A tryptophan on a strand, among other aromatic side chains, marked this site on the Actinomycetes UPF0225 protein DBZ45_10145. The site also took in a long, acidic loop, and our binder was an antibody Fv.

The target sequence: MTEPEPFSGNCPCLSGEQYADCCGRFHSGSADAATAEQLMRSRYSAFVLLHADYLLKTWHPSTRPSELEIDPGLEWRRLDILSVERGGPLDTEGTVEFKAHFRQDGVRGVHHETSRFLRVDRSWYYIDAVAVAVPLYR

The starting design: VH: QVQLVQSGAEVKKPGASVKVSCKAFGYTFTSYYMHWVRQAPGQGLEWVGWIYPNNGKTRYAQKFQGRVTMTRDTSISTAYMELSRLRSDDTAVYYCARRFQLFYIDINVYWGQGTMVTVSS VL: DIQMTQSPSSVSASVGDRVTIACQASQSIPIWLNWYQQRPGKAPQLLIYKAYILLSGVPSRFSGSGSGTDFTLTINSLQPEDFATYYCQQSYSYPLTFGGGTKLEIK

This is the structural model for those sequences.
Amino acid sequence: MTEPEPFSGNCPCLSGEQYADCCGRFHSGSADAATAEQLMRSRYSAFVLLHADYLLKTWHPSTRPSELEIDPGLEWRRLDILSVERGGPLDTEGTVEFKAHFRQDGVRGVHHETSRFLRVDRSWYYIDAVAVAVPLYR
Amino acid sequence: QVQLVQSGAEVKKPGASVKVSCKAFGYTFTSYYMHWVRQAPGQGLEWVGWIYPNNGKTRYAQKFQGRVTMTRDTSISTAYMELSRLRSDDTAVYYCARRFQLFYIDINVYWGQGTMVTVSS
Amino acid sequence: DIQMTQSPSSVSASVGDRVTIACQASQSIPIWLNWYQQRPGKAPQLLIYKAYILLSGVPSRFSGSGSGTDFTLTINSLQPEDFATYYCQQSYSYPLTFGGGTKLEIK
Repeated sequence: MTEPEPFSGNCPCLSGEQYADCCGRFHSGSADAATAEQLMRSRYSAFVLLHADYLLKTWHPSTRPSELEIDPGLEWRRLDILSVERGGPLDTEGTVEFKAHFRQDGVRGVHHETSRFLRVDRSWYYIDAVAVAVPLYR
Repeated sequence: QVQLVQSGAEVKKPGASVKVSCKAFGYTFTSYYMHWVRQAPGQGLEWVGWIYPNNGKTRYAQKFQGRVTMTRDTSISTAYMELSRLRSDDTAVYYCARRFQLFYIDINVYWGQGTMVTVSS
Repeated sequence: DIQMTQSPSSVSASVGDRVTIACQASQSIPIWLNWYQQRPGKAPQLLIYKAYILLSGVPSRFSGSGSGTDFTLTINSLQPEDFATYYCQQSYSYPLTFGGGTKLEIK
């Protein structure tokens, strides 16, 4: 049984692939992210597409919020992956440094974070930020 | 620039109701949760609940269930909190605060100036 | 509900001093802990979220640490504008709950 396709087009993570062939595979559950970077991209796309259940599912229990309500007021513009430390298919931990560009009520901002990931029972999970730089809020 | 402007001070008798307003400026009112928090004189902060103005969904702290009603009027970008069957221990400054969420950040950054509600015989 | 206990309830200090404020949650809240500053007659203002991340524009003399149930706000080299009341607040689960506050007074 196939779900209606709620989103068609280029994947929000800007991999250059169509959503259905990229992060859509992870959101539907037809595949699991094999690397920390894949998980990071899929979580970014989930924020863009308001997939809170996917975000909670892929959040490590030690840091997971008890529930998540995503704010639809942000316009996500671009994701830049700056560096990756470990997080490969054979690793059990890794980090991904990224910049997520957004616009909020016409004002541009950048979220810059180095996120930490762990693999537990062959699944990758987001843990927390190792380092974060938050731009000045108005 | 985000600004939240609340209605003026109110004096009420026990058993009455009060409705505090919070008018939003400088952002898309329907796209962000609005929290209500109160502070009794000389006391700490207490969360009352939130409303999501897009669809009017609400969540209240159990302590206020049955006495609080949060509503909004999207045509004038205004949120309301009504508290009924007032008691003297409802005397407090009532604040509205807009939720800000950015990726993994989930915080209340923008606050109204507060509305003093005094309940006395 | 998650109870938040702050200590001390008040502290007297001088400009230039270092002050540490503790906050304890009645159950684990991982890193979902915020710190607010409130000056008399004003609305609270967020200083720190996720236990240790400073909001943009907050002076670097403020820092936060901790996870689980035990958290600390530290203010290094106090300035005149730092004399205020400080609240911790958990954002792990509803209802959102605040500590009782710590009033920082000038000696």

Every structure and binding change here came from computation, not from experiment. Numbering runs sequentially along each chain, with no antibody scheme.

That tryptophan was target Trp76. At the start, CDR-H3 lay against it and target Phe47, Phe102 and His111, while VH and VL shared the loop bearing target Glu67, Glu69 and Asp71. Each mutant was compared with the parent sequence, meaning the best design up to that point.

## VH Phe100Glu

In CDR-H3, VH Phe100 rested against target Gln104. Replacing it with glutamate was predicted to be harmful, so phenylalanine stayed. The mutant could not be placed reliably on the target, and we can only guess that a negative charge was a poor substitute for a ring at an already acidic site.

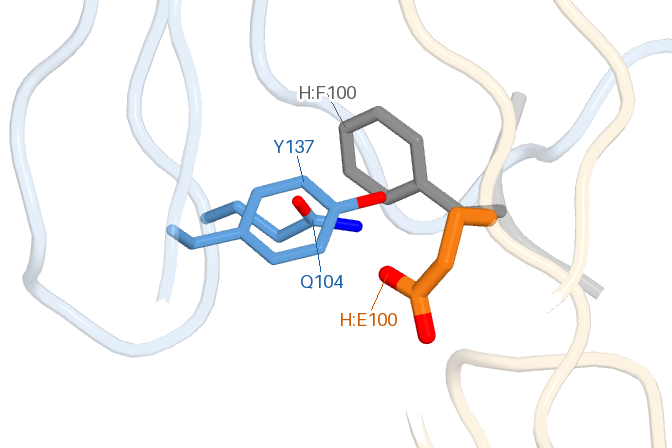
VH Phe100Glu, with the old side chain in gray, the new one in orange, and target Gln104 and Tyr137 in blue. Throughout, dashed lines are the polar contacts of just the one model drawn; some don't hold up in repeat predictions, and the text doesn't count them.

## VL Tyr94Lys

Over in CDR-L3, VL Tyr94 leaned on target Glu67. Lysine here was predicted to be helpful, and it entered the parent sequence. It formed salt bridges with target Glu67 and Glu69, plus a backbone hydrogen bond to the former. A flexible, positive side chain probably suited this acidic loop better than a neutral ring.

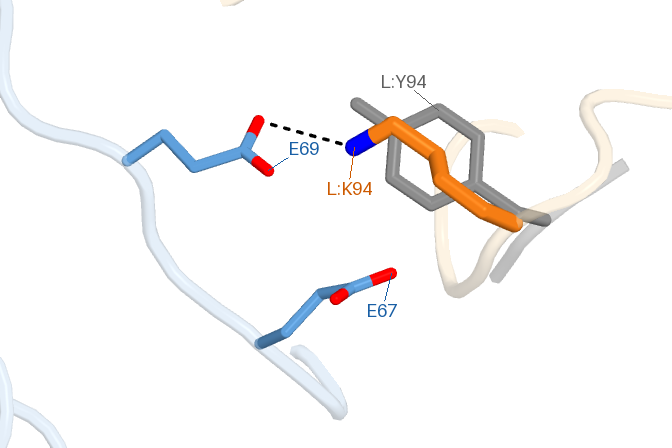
VL Tyr94Lys with target Glu67 and Glu69.

## VH Leu102Phe/Phe103Pro

Two CDR-H3 neighbours changed together. VH Leu102 had touched target Trp76, Phe102, His111 and Val134, while VH Phe103 sat among target residues including Tyr44, Phe47, Trp76 and Phe98.

The pair was predicted to be helpful, and both were carried forward. The binder shifted, leaving VH Phe102 on target Val134 and VH Pro103 against target Phe47, Trp76 and His111. VH Ser31 gained contacts with target Pro72 and Gly73, and at target Asp105, packing by VH Val2 replaced a hydrogen bond from VH Thr28. Proline may have favored a useful loop shape, but neither replacement can be credited alone.

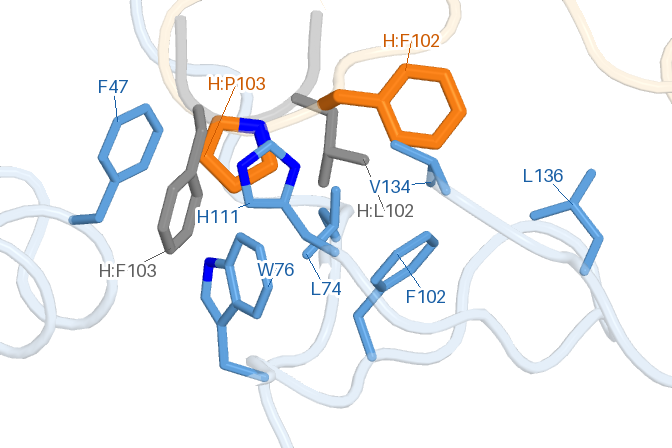
VH Leu102Phe/Phe103Pro among target residues including Phe47, Trp76, His111 and Val134.

## VH Asn108Leu

VH Asn108, also in CDR-H3, had no lasting contact with the target. The prediction for leucine was a harmful change, and it was dropped. Leucine made no stable contact either, although VH Phe102 picked up target His111. The contacts did not explain this result.

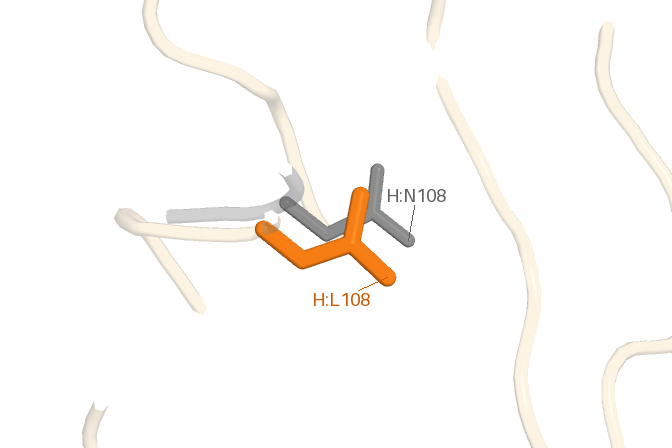
VH Asn108Leu, with no target residue close enough to draw.

## VH Phe100His

VH Phe100, still against target Gln104, now became histidine. This was predicted to be harmless but no improvement, so the parent sequence stood. Histidine only grazed that glutamine, and VH Gln101 lost its hydrogen bond to the target Glu69 backbone. Perhaps a largely neutral ring preserved something that glutamate could not.

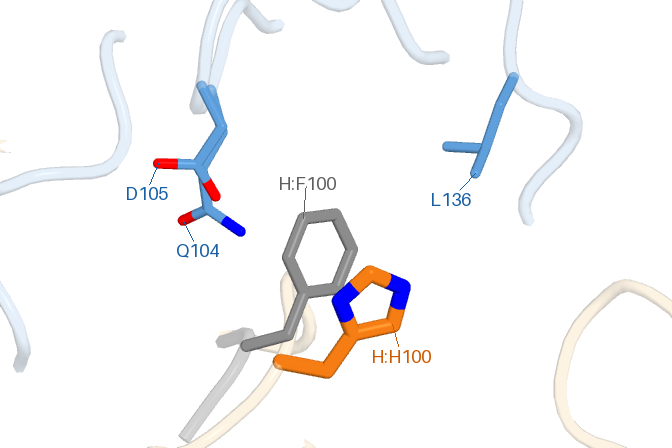
VH Phe100His with target Gln104, Asp105 and Leu136.

## VH Phe102Val

VH Phe102 lay on target Val134. Shrinking it to valine was predicted to be harmless, with binding about level, and phenylalanine was retained. Valine touched target Leu74, Trp76, Phe102 and His111 as well as Val134. Notice that wider contact brought no predicted gain. The position seemed to accept hydrophobic side chains of quite different sizes.

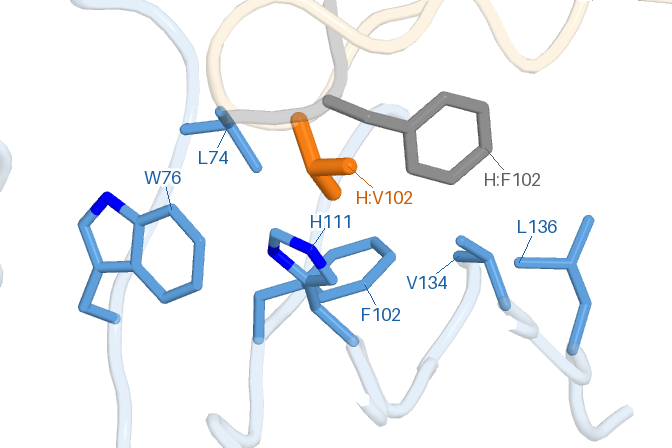
VH Phe102Val with target Leu74, Trp76, Phe102, His111, Val134 and Leu136.

## VH Gln101Arg/VL Ile53Thr

In CDR-H3, VH Gln101 hydrogen-bonded to the backbone of target Glu69 and Asp71. In CDR-L2, VL Ile53 touched target Val132. Replacing both was predicted to be very harmful, and neither replacement was kept.

Arginine lay against target Leu74 without those hydrogen bonds, and threonine found no steady partner. VL Tyr52 also lost its bond to the target Ala129 backbone. The damage could have come from the lost polar bonds, the lost hydrophobic contact, or both.

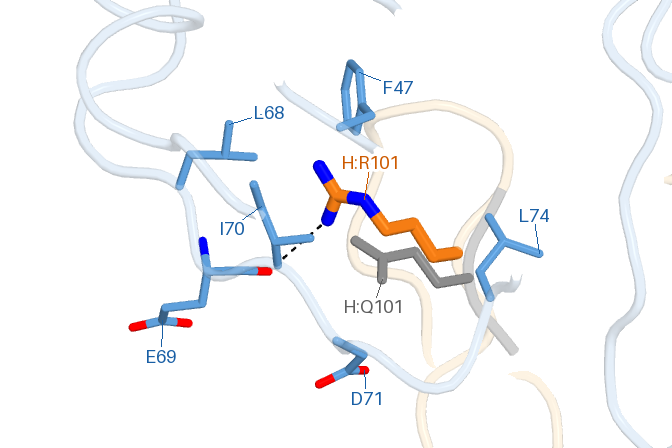
VH Gln101Arg with target Phe47, Leu68, Glu69, Ile70, Asp71 and Leu74.

## VL Ser56Trp

VL Ser56 in CDR-L2 touched target Leu136. What would a tryptophan do there? It was predicted to be harmless, with no real advantage, and serine stayed. The large ring met the same leucine and found no other partner, which may be why its bulk added nothing.

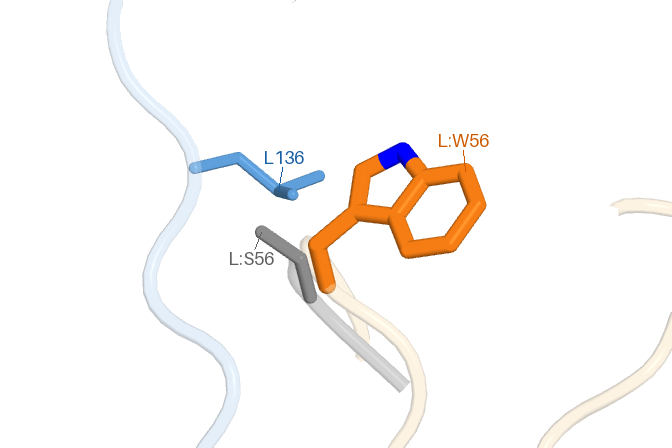
VL Ser56Trp beside target Leu136.

## VH Arg98His

At the base of CDR-H3, VH Arg98 formed a salt bridge with target Asp105. Histidine was predicted to be severely harmful and was discarded. It merely brushed target Gln104, and the bridge disappeared, as did another between VH Arg99 and target Asp71. Shorter and mostly uncharged, histidine probably could not serve these acidic residues as arginine had.

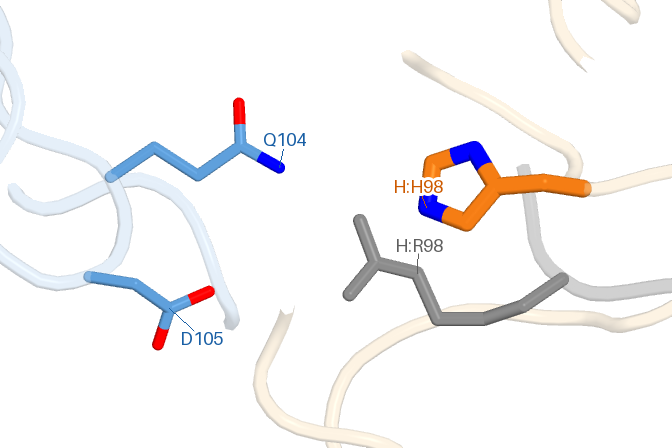
VH Arg98His with target Gln104 and Asp105.

## VH Phe29Leu

VH Phe29 in CDR-H1 made no sustained contact with the target. Its replacement by leucine was predicted to be helpful and joined the parent sequence. Leucine also stayed off the target, while VH Ile105 gained contact with target Phe102. An indirect adjustment of the binder's loops was plausible, though the contacts did not establish one.

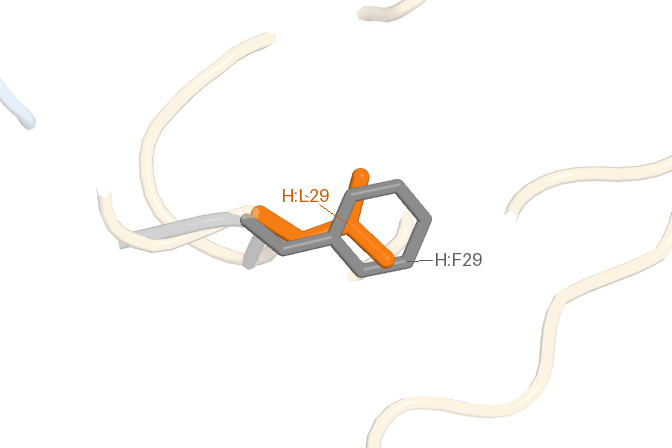
VH Phe29Leu, with no target residue near enough to show.

## VL Tyr92Asp

In CDR-L3, VL Tyr92 lay against target Pro65 and Ser66 and bonded to that serine through its own backbone. Aspartate was predicted to be harmful, so tyrosine remained.

The aspartate hydrogen-bonded with target Ser66 and Glu67 but gave up Pro65. The binder moved, and VH Ser31 lost target Pro72 and Gly73. The new polar bonds apparently did not make up for this rearrangement and the loss of a ring against proline.

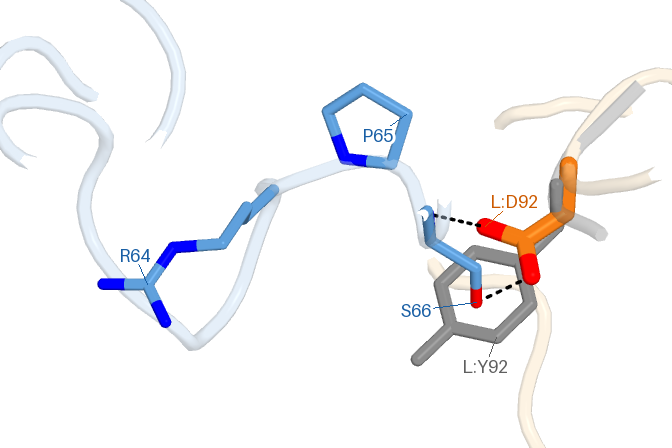
VL Tyr92Asp with target Arg64, Pro65 and Ser66.

## VL Tyr52Ser/Tyr92Asp

The same replacement of VL Tyr92, the partner of target Pro65 and Ser66, now came with serine at VL Tyr52, a CDR-L2 residue that by then had no stable target contact. Together they were predicted to be harmful, and both were left behind. Serine did not engage the target, while aspartate repeated its earlier contacts and the binder again moved. Since aspartate alone had been unfavorable, it was the likely cause.

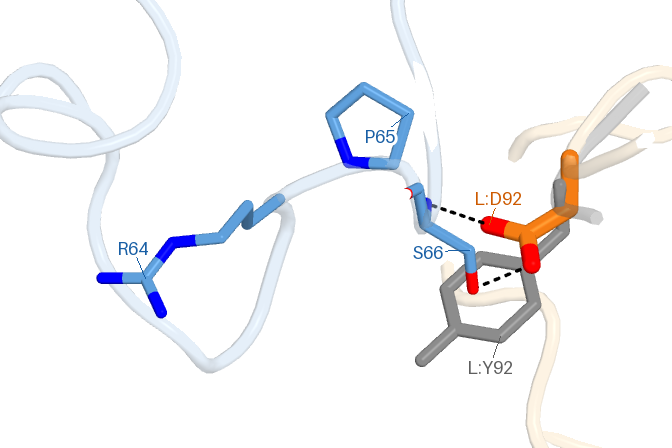
VL Tyr92Asp in the double mutant, with target Arg64, Pro65 and Ser66.

## VH Gln101Thr

By this point, VH Gln101 bonded to the backbone of target Glu67 and Glu69 and touched Leu68. A harmful effect was predicted for threonine, and glutamine stayed. In a shifted complex, threonine met target Phe102 and made neither bond. It was probably too short to take over, and like arginine earlier, it lacked glutamine's amide, which can both donate and accept hydrogen bonds.

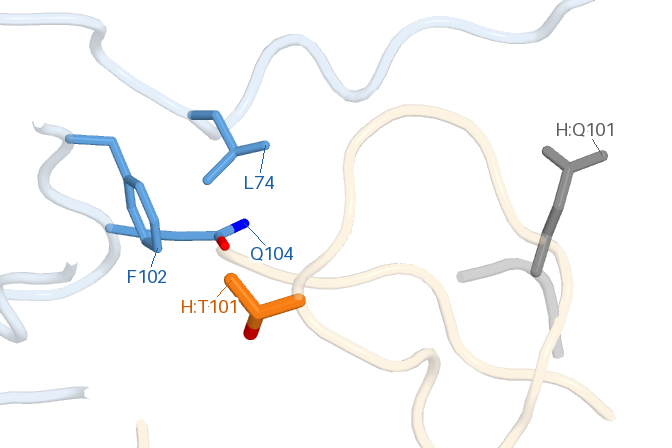
VH Gln101Thr with target Leu74, Phe102 and Gln104, the old binder laid onto the new pose.

## VH Asn108Val

VH Asn108, still without a steady target partner, became valine. This was predicted to be very harmful, and asparagine was kept. Valine had no steady partner either, but the binder shifted and VH Gln101 lost its contacts with target Glu67 and Leu68. Taken with the leucine result, this suggested that asparagine supported the shape of CDR-H3 in a way these hydrophobic residues could not.

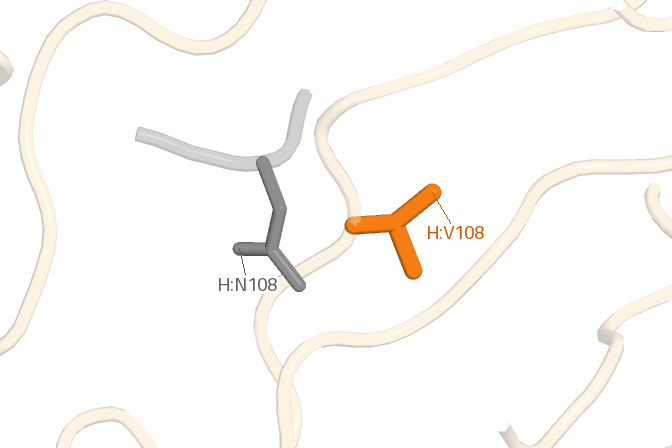
VH Asn108Val, the old binder laid onto the new pose, with no target residue close enough to draw.

The best design overall carried VH Phe29Leu/Leu102Phe/Phe103Pro and VL Tyr94Lys. It was predicted to bind far better than the starting design, with a confidently modelled interface.

Its sequence: VH: QVQLVQSGAEVKKPGASVKVSCKAFGYTLTSYYMHWVRQAPGQGLEWVGWIYPNNGKTRYAQKFQGRVTMTRDTSISTAYMELSRLRSDDTAVYYCARRFQFPYIDINVYWGQGTMVTVSS VL: DIQMTQSPSSVSASVGDRVTIACQASQSIPIWLNWYQQRPGKAPQLLIYKAYILLSGVPSRFSGSGSGTDFTLTINSLQPEDFATYYCQQSYSKPLTFGGGTKLEIK

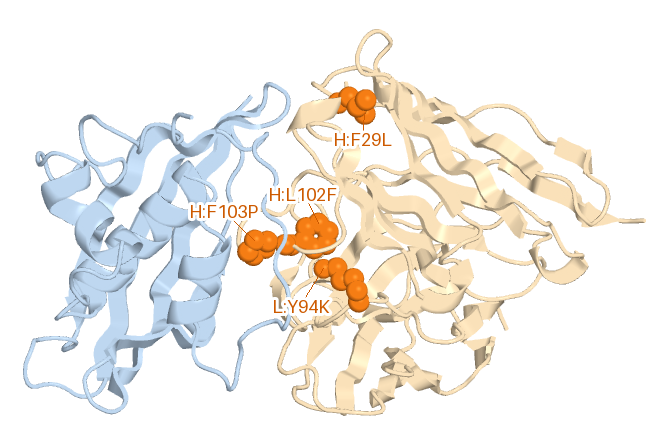
The whole final complex, with the target in pale blue, the binder in pale orange and the side chains that differ from the start as orange spheres.

So what did this target want? The predictions favored positive side chains facing its acids: VL Lys94 at target Glu67 and Glu69, and VH Arg98 at target Asp105. VH Arg59 and Arg99 also formed salt bridges, though neither was varied. Along the long loop, they favored an amide at VH 101 for the target backbone and an aromatic ring at VL 92 for target Pro65.

The hydrophobic surface around target Phe47, Leu68, Leu74 and Phe102 was finally covered by VH Pro103, Tyr104 and Ile105, and our opening tryptophan was no longer a steady contact. VH 102 accepted phenylalanine or valine, and VH 100 either ring tried. Away from direct contact, the predictions preferred leucine at VH 29 and asparagine at VH 108.

They argued against acids at VH 100 or VL 92, against giving up the charge at VH 98 or the amide at VH 101, and against leucine or valine at VH 108.